User: The target is a beta-lactamase hydrolase-like protein from Alphaproteobacteria.

Target sequence: MTDFRTLDPDFYVAAQIDHDDLVAARDNGVRLVICNRPDGEDEGQPDAQTVAEWAKDLGLSFMHLPISGGRFGPETVAAMQKTLDEDVKKGEAVLAYCRSGTRSATLWALASVASGRQSTDQVIALAQTAGYDLKPLSQILHGLGSGNNSKN

Starting minibinder: SKLKMYQVPIPAGVTDEKEIEKLVKEAKKKEEKLKTDEERAEYFRKLAEKLEKKHGKKPRTFLVQEDD

Co-folded model of the target and the binder:
Amino acid sequence: MTDFRTLDPDFYVAAQIDHDDLVAARDNGVRLVICNRPDGEDEGQPDAQTVAEWAKDLGLSFMHLPISGGRFGPETVAAMQKTLDEDVKKGEAVLAYCRSGTRSATLWALASVASGRQSTDQVIALAQTAGYDLKPLSQILHGLGSGNNSKN
Amino acid sequence: SKLKMYQVPIPAGVTDEKEIEKLVKEAKKKEEKLKTDEERAEYFRKLAEKLEKKHGKKPRTFLVQEDD
């Protein structure tokens, strides 16, 4: 049984999940599952479509938002910002996963700071409590939070 | 620390994933050799400015993390 790590109320991260993990997630109020893994990273890894079918059968929404080679493109960060603004804000709990949870936690932190929902210090502290050390990202996160966002 | 993140400017017109991967690898190699986060931020700013002048548009910024 994979550990669900709470980053924020209604936002959880985990390492690779299986079907029993999805049942547990549903029973704990998760409504949306996000896969941050590209297919084929590890031998025996369920494809994102397999997890999507499990989620559908359990009445859960599913999003495949892969992060390859550790590359966080601006569109990927924006998609997570939208999730935080639409699903989490409404109290609809989200579970995001990758191999270890680290990419999912990183994406959550980037999106949270870029949107102005939380400060760099807040996301580092929340991630630390969940078991993820994001302190090395402090300077990049700080740059995002100080209005270095020029999307408009 | 093991969990480093780099900023990589990608020209606005580059959308091919293999080309993005190549450009990211090239920039990451240069940034890894720098001693401080301040030097890496300065390298990023100079490269982004050079690409903007060359292509006439602000580059897209990719954030690149070491793999888990």
């Amino acid at each position: 049984m994979t550990d669900f790590r709470t980053l924020d109320p209604d936002f959880y991260v985990a390492a690779q999940i299986d079907h029993d993990d999805l049942v547990a997630a549903r029973d704990n109020g998760v409504r949306l599952v996000i896969c941050n893994r590209p297919d084929g990273e590890d031998e025996g890894q369920p494809d994102a479509q397999t997890v999507a079918e499990w989620a559908k059968d359990l009445g859960l929404s599913f999003m495949h938002l892969p992060i390859s080679g550790g590359r966080f493109g601006p569109e990927t960060v924006a998609a997570m910002q939208k999730t935080l603004d639409e699903d989490v804000k409404k109290g609809e709990a989200v579970l995001a996963y990758c191999r270890s949870g680290t990419r999912s936690a990183t994406l959550w932190a980037l999106a949270s700071v870029a949107s102005g929902r939380q400060s760099t210090d807040q996301v580092i502290a929340l991630a630390q409590t969940a078991g993820y050390d994001l302190k090395p990202l402090s300077q990049i996160l700080h740059g995002l939070g100080s209005g270095n966002n020029s999307k408009n | 620390s093991k969990l480093k993140m780099y900023q990589v400017p990608i020209p606005a017109g580059v959308t091919d994933e293999k080309e993005i991967e190549k450009l990211v690898k090239e920039a990451k190699k240069k940034e890894e050799k720098l001693k401080t986060d301040e030097e890496r931020a300065e390298y990023f700013r100079k490269l982004a400015e050079k690409l903007e002048k060359k292509h006439g548009k602000k580059p897209r910024t990719f954030l690149v993390q070491e793999d888990d």

Reply: All structures and shifts in binding described here are predicted, not measured.

User: If we make p.Phe62Leu, p.Val64Ile and p.Gln65Val in the binder, do we lose affinity?

Reply: Yes, predicted affinity falls sharply. In the starting binder's second strand, Phe62 rests on target Gly73 and Pro74, Val64 meets target Arg71, and Gln65 hydrogen-bonds to target Gly70 and Thr106. The variant has no reliable pose, so the cause is unclear.

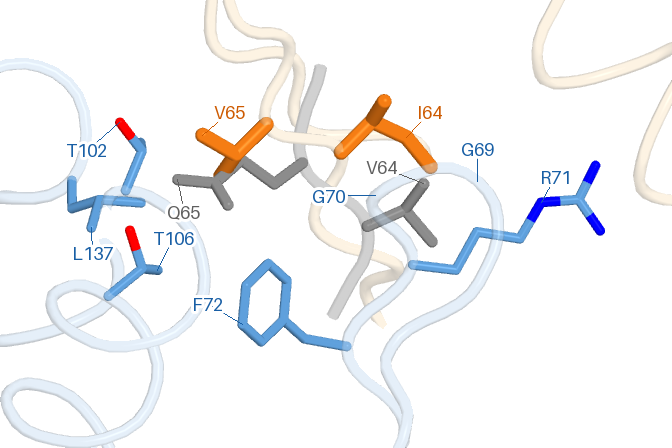
Binder changes p.Gln65Val and p.Val64Ile, with old side chains gray, new ones orange, and target residues, including Arg71, Phe72 and Thr106, blue. Dashes in these pictures mark polar contacts in a single prediction; the discussion ignores those that don't recur across predictions.

User: What happens to binding with p.Tyr6Asn and p.Leu63Tyr?

Reply: It probably stays level, so the baseline stands. Tyr63 keeps leucine's backbone bond to target Phe72 and contacts with Leu110 and Ile140, and also reaches Leu144. Binder Gln65 loses target Thr106, perhaps offsetting that. Position 6 has no stable contact either way.

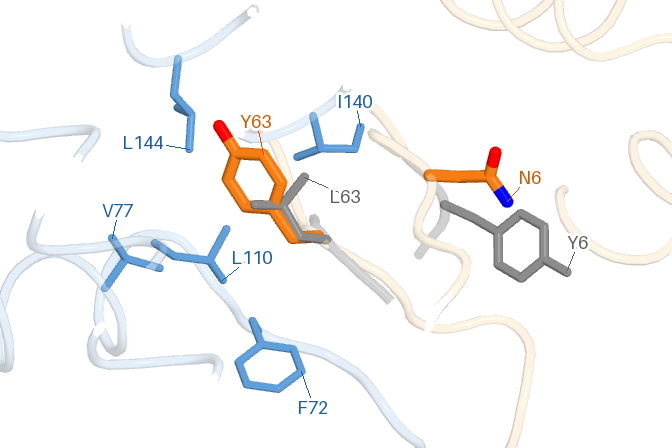
Changes p.Leu63Tyr and p.Tyr6Asn, with target Phe72, Leu110, Ile140 and Leu144.

User: Do p.Lys4Met, p.Lys58Phe and p.Thr61Trp hurt or help?

Reply: They hurt predicted binding badly. The original residues at most graze the target, and the variant cannot be placed with confidence, so contacts don't explain the loss.

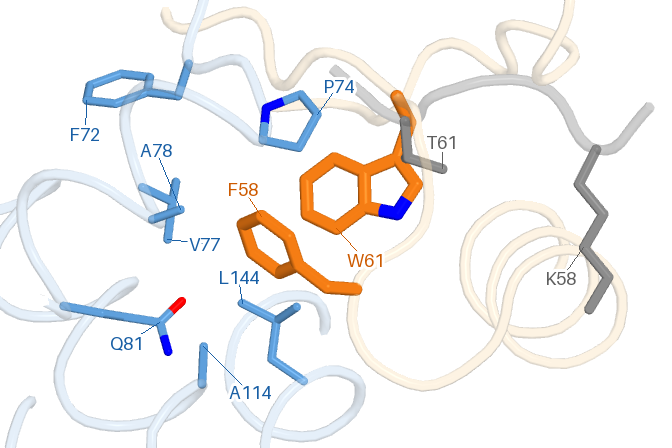
Changes p.Thr61Trp and p.Lys58Phe, with target Phe72, Pro74 and Val77.

User: Does the variant with p.Val24Tyr and p.Lys58Tyr gain or lose affinity?

Reply: It is predicted to lose affinity. Val24, in the binder's first helix, lies against target Arg71. Tyrosine gives up that contact, as does binder Val64, suggesting the ring fits poorly. Loop position 58 stays unengaged.

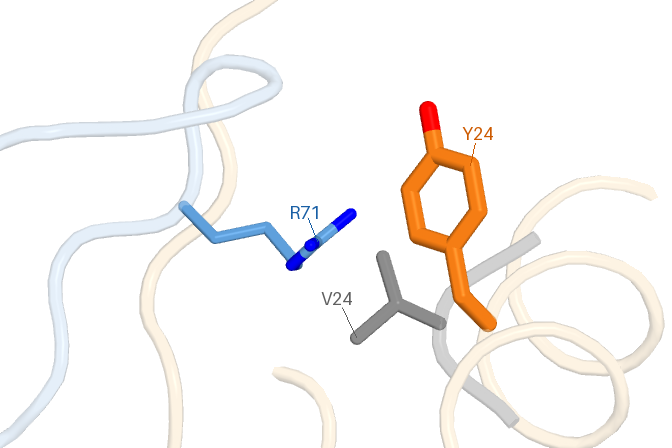
Change p.Val24Tyr, with target Arg71.

User: Do we lose affinity with p.Thr61Arg and p.Asp68Glu?

Reply: Yes, computed affinity falls. The binder's terminal Asp68 forms salt bridges with target Arg99 and Arg103 and a hydrogen bond to Ser100. Glutamate keeps the charge but none of these, so length may matter. Position 61 remains marginal.

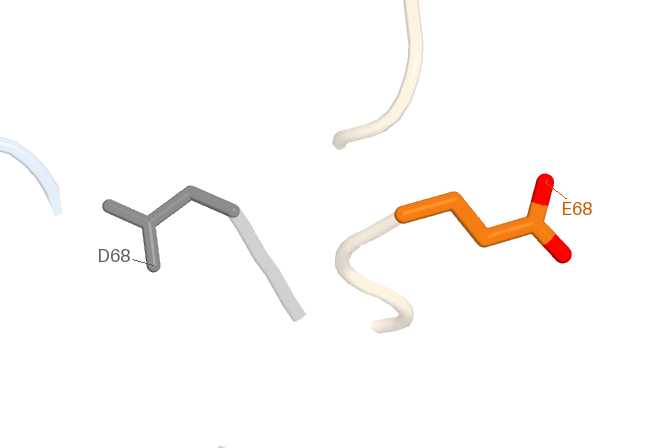
Change p.Asp68Glu, with the old binder laid onto the new pose.

User: What happens when the binder carries p.Met5Thr and p.Asp67Tyr?

Reply: Binding probably deteriorates. From the first strand, Met5 covers a hydrophobic patch of target Phe72, Leu110, Leu137 and Ile140; the shorter threonine reaches only Leu137 and Ile140. Loop position 67 stays peripheral, while binder Asp68 loses its bond to target Ser100.

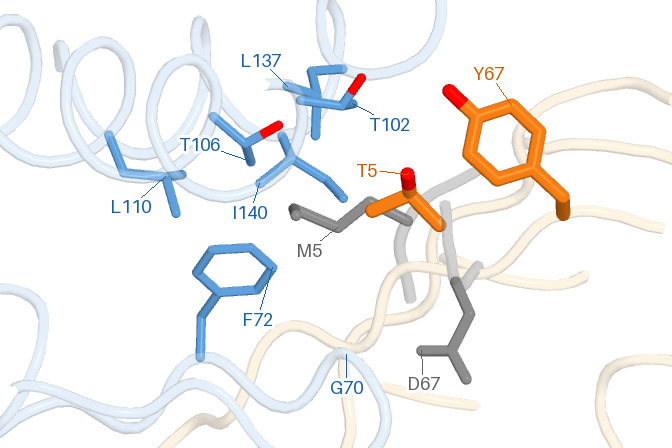
Changes p.Met5Thr and p.Asp67Tyr, with target Phe72, Thr102, Leu110 and Leu137.

User: Say whether p.Glu17Gln with p.Glu38Gln hurts or helps.

Reply: It hurts, by prediction. Neutralizing Glu17 in the first helix removes a salt bridge to target Arg71, and binder Asp68 again loses target Ser100; either could contribute. Position 38 still just brushes target Gln139.

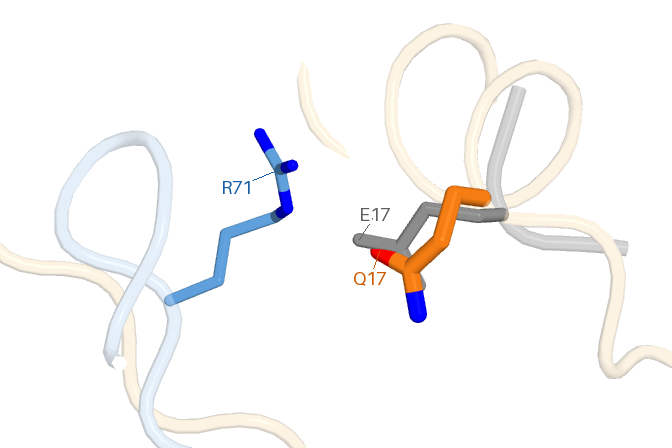
Change p.Glu17Gln, with target Arg71.

User: Is affinity gained or lost with p.Phe62Leu and p.Val64Phe?

Reply: A large loss is predicted. No dependable pose shows what becomes of this strand's contacts with target Arg71, Gly73 and Pro74. Both variants containing Leu62 fare very poorly, hinting that the ring matters, but both also alter Val64.

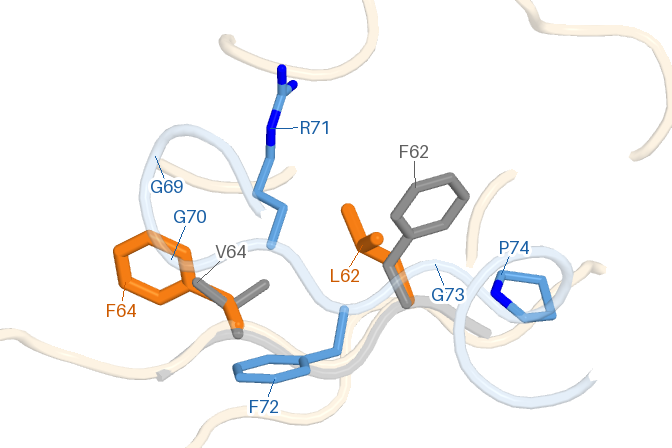
Changes p.Phe62Leu and p.Val64Phe, with target Arg71, Gly73 and Pro74.

User: If we make p.Asp16Ser and p.Leu63Tyr, do we lose affinity?

Reply: No, predicted affinity rises, and this becomes the baseline. Tyr63 keeps the backbone bond to target Phe72 and the packing against Leu110 and Ile140. Loop position 16 makes no lasting contact, and binder Asp68 loses target Ser100, so contacts don't explain the gain. Tyr63 with Asn6 comes out level, so the accompanying change seems to matter.

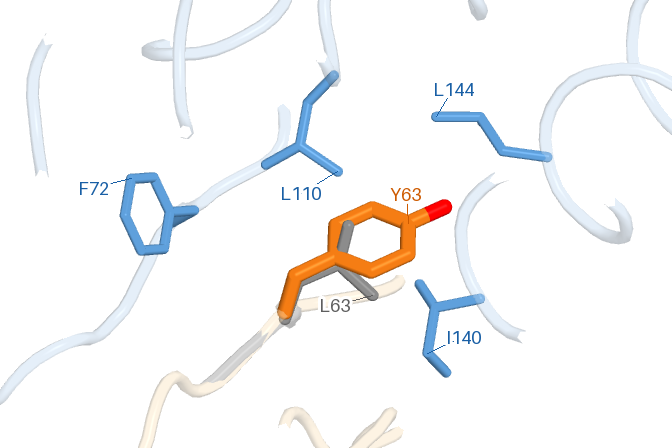
Change p.Leu63Tyr, with target Phe72, Leu110 and Ile140.

User: What happens to binding with p.Glu21Asp, p.Val24Gln and p.Gln65Leu?

Reply: It probably improves, and all three join the baseline. In the first helix, simple packing against target Arg71 becomes a salt bridge from Asp21 and a hydrogen bond from Gln24. Leu65 loses glutamine's hydrogen bond to target Thr106 but keeps its other contacts and reaches Leu137, plausibly suiting this nonpolar surface. Binder Leu3 also gains target Thr102. No single change can take the credit.

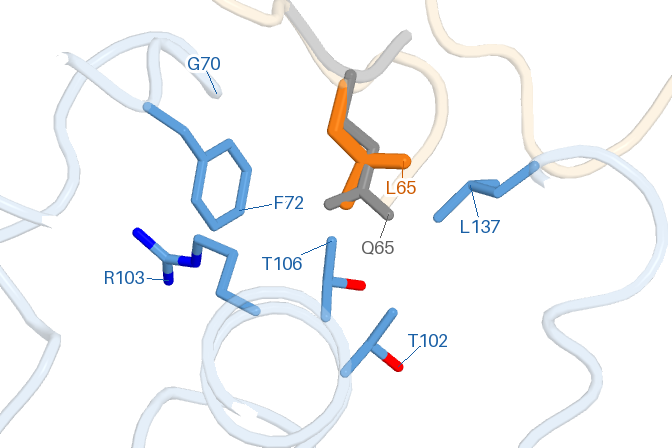
Change p.Gln65Leu, with target Phe72, Thr106 and Leu137.

User: Do p.Tyr6Lys and p.Leu65Val help or hurt?

Reply: They hurt greatly in the prediction. Val65 still holds target Gly70 and Phe72 but loses Thr106 and Leu137, probably because it is too short. Binder Leu3 and Asp37 also let go of target Thr102 and Gln139, respectively. Position 6 only skims target Ile140 either way.

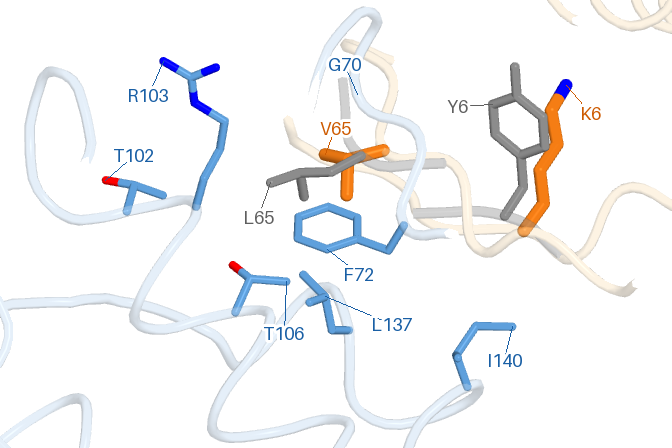
Changes p.Leu65Val and p.Tyr6Lys, with target Phe72, Thr106, Leu137 and Ile140.

User: Does the variant with p.Ile10Val and p.Asp21Glu gain or lose against the baseline?

Reply: It gains predicted affinity and becomes the baseline. Restoring Glu21 leaves only a glancing contact in place of the salt bridge to target Arg71, while binder Val64 now settles against that arginine. Position 10, in the first strand, has no persistent target contact. The contacts offer no clear explanation.

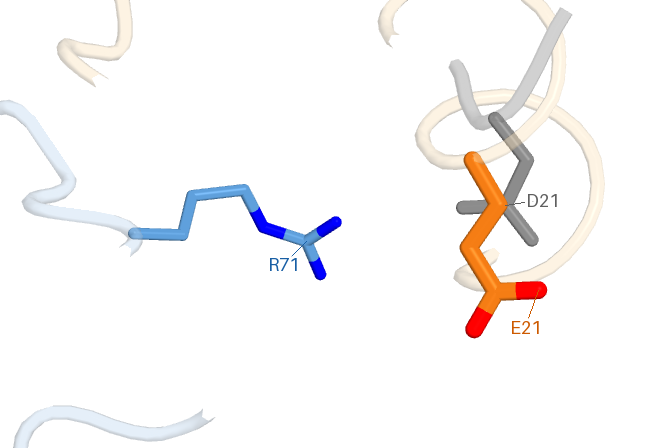
Change p.Asp21Glu, with target Arg71.

User: Do we lose affinity with p.Met5Leu, p.Arg60Ile and p.Val64Glu?

Reply: Yes, modelled affinity drops steeply. Leu5 misses target Phe72 and Leu110, as threonine does. Ile60 keeps target Pro74 but cannot form the salt bridge to Glu75. Glu64 hardly meets target Arg71 despite their opposite charges, and binder Leu65 trades target Leu137 for Arg103. Any of these may contribute.

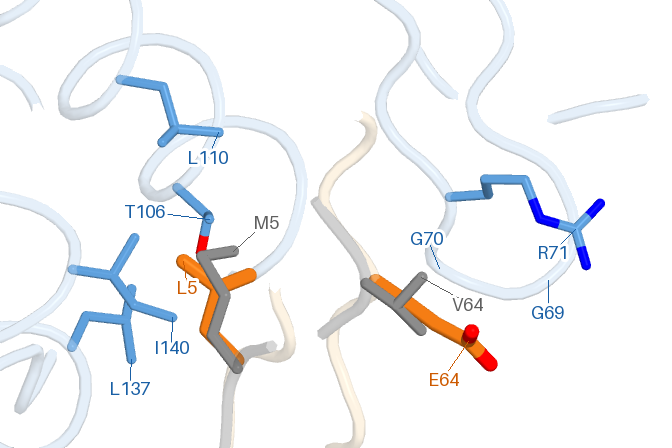
Changes p.Met5Leu and p.Val64Glu, with target Arg71, Leu110, Leu137 and Ile140.

User: How does binding respond to p.Glu17Arg and p.Leu65Ile?

Reply: It probably improves, and both are carried forward. Ile65 retains the backbone bond and exchanges target Leu137 for packing against Gly70 and Arg103. Binder Leu3, Met5 and Glu21 gain target Leu134, Thr106 and Arg71, respectively. This may outweigh the losses: binder positions 17, 24 and 62 give up interactions with target Arg71, including the salt bridge, and Tyr63 leaves target Ile140.

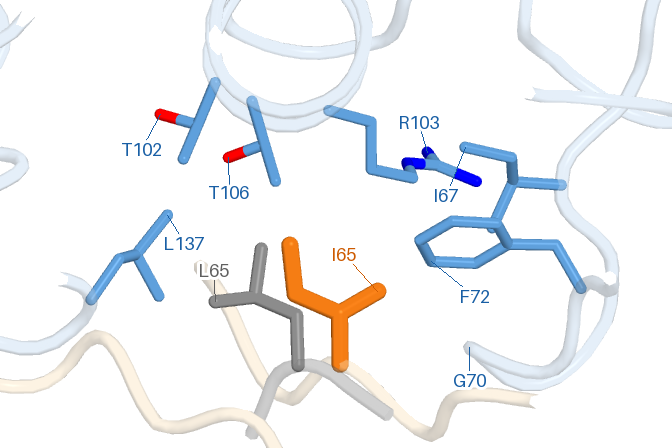
Change p.Leu65Ile, with target Gly70, Phe72, Arg103 and Thr106.

User: Say whether p.Gln7Arg, p.Ala41Leu and p.Tyr63Met hurt or help.

Reply: They are expected to hurt severely. Met63 reaches target Leu110, Ile140 and Leu144, but neither its side chain nor binder Met5 now packs against target Phe72, which may be the costlier loss. Arg7 keeps target Ile140, and position 41, in the second helix, loses a faint contact with target Gln139.

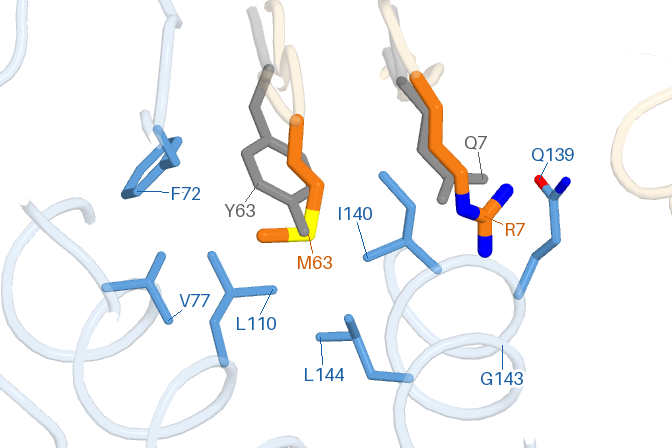
Changes p.Tyr63Met and p.Gln7Arg, with target Phe72, Leu110, Ile140 and Leu144.

User: Does a variant with p.Gln7Met and p.Asp67Tyr gain or lose affinity?

Reply: It loses heavily in the prediction. Met7 only grazes target Ile140, where glutamine sits against it, while Tyr67 keeps target Thr102. Despite some gains elsewhere, binder Leu3 loses target Thr102 and Leu134, and binder Met5 again loses target Phe72, a possible cause.

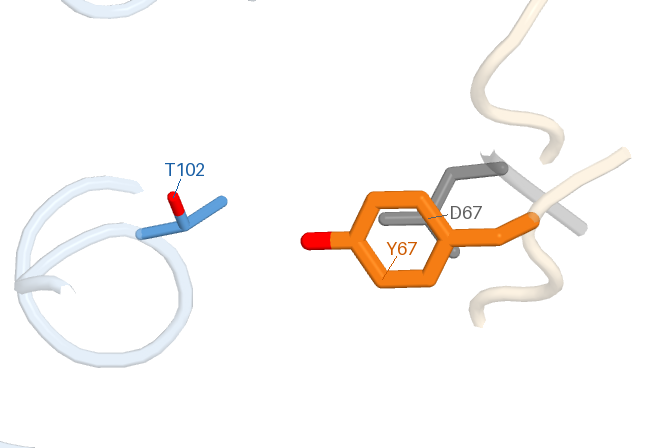
Change p.Asp67Tyr, with target Thr102 and the old binder laid onto the new pose.

User: Which design is best overall, and what does this target want?

Reply: The best carries p.Ile10Val, p.Asp16Ser, p.Glu17Arg, p.Val24Gln, p.Leu63Tyr and p.Gln65Ile. It is predicted to bind far better than the start, with a confidently modelled interface.

Final sequence: SKLKMYQVPVPAGVTSRKEIEKLQKEAKKKEEKLKTDEERAEYFRKLAEKLEKKHGKKPRTFYVIEDD

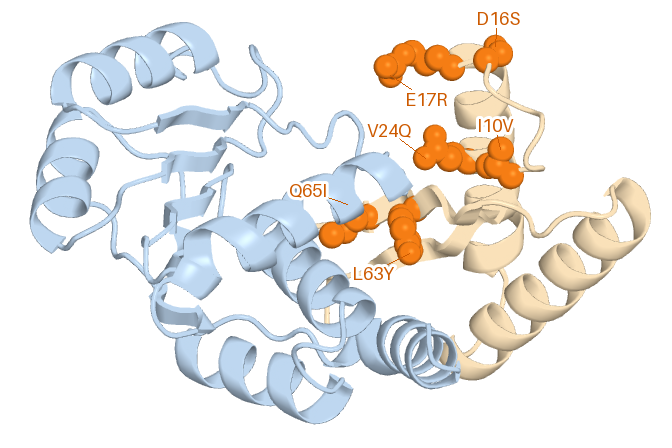
The final complex, with the target pale blue, the binder pale orange, and side chains that differ from the start as orange spheres.

The predictions favor a binder strand whose backbone pairs with target Phe72 and Gly70 through positions 63 and 65, surrounded by hydrophobic packing. Binder Met5, Tyr63 and Ile65 gather around target Phe72, with the long, flexible methionine also spanning Leu110, Leu137 and Ile140. On the flanks, they favor keeping binder Phe62 and Arg60 at target Pro74, Gln7 at target Ile140, and Leu3 at target Thr102 and Leu134. Target Arg71 appears suited to acidic or polar partners such as binder Glu21 and Gln24, though a salt bridge is not essential.

They disfavor threonine or leucine at binder position 5, valine at 65, tyrosine at 24 or 67, glutamate at 68, and replacing Phe62 and Val64 together. Each of these comes from a variant with several changes, so the individual effects remain inferences.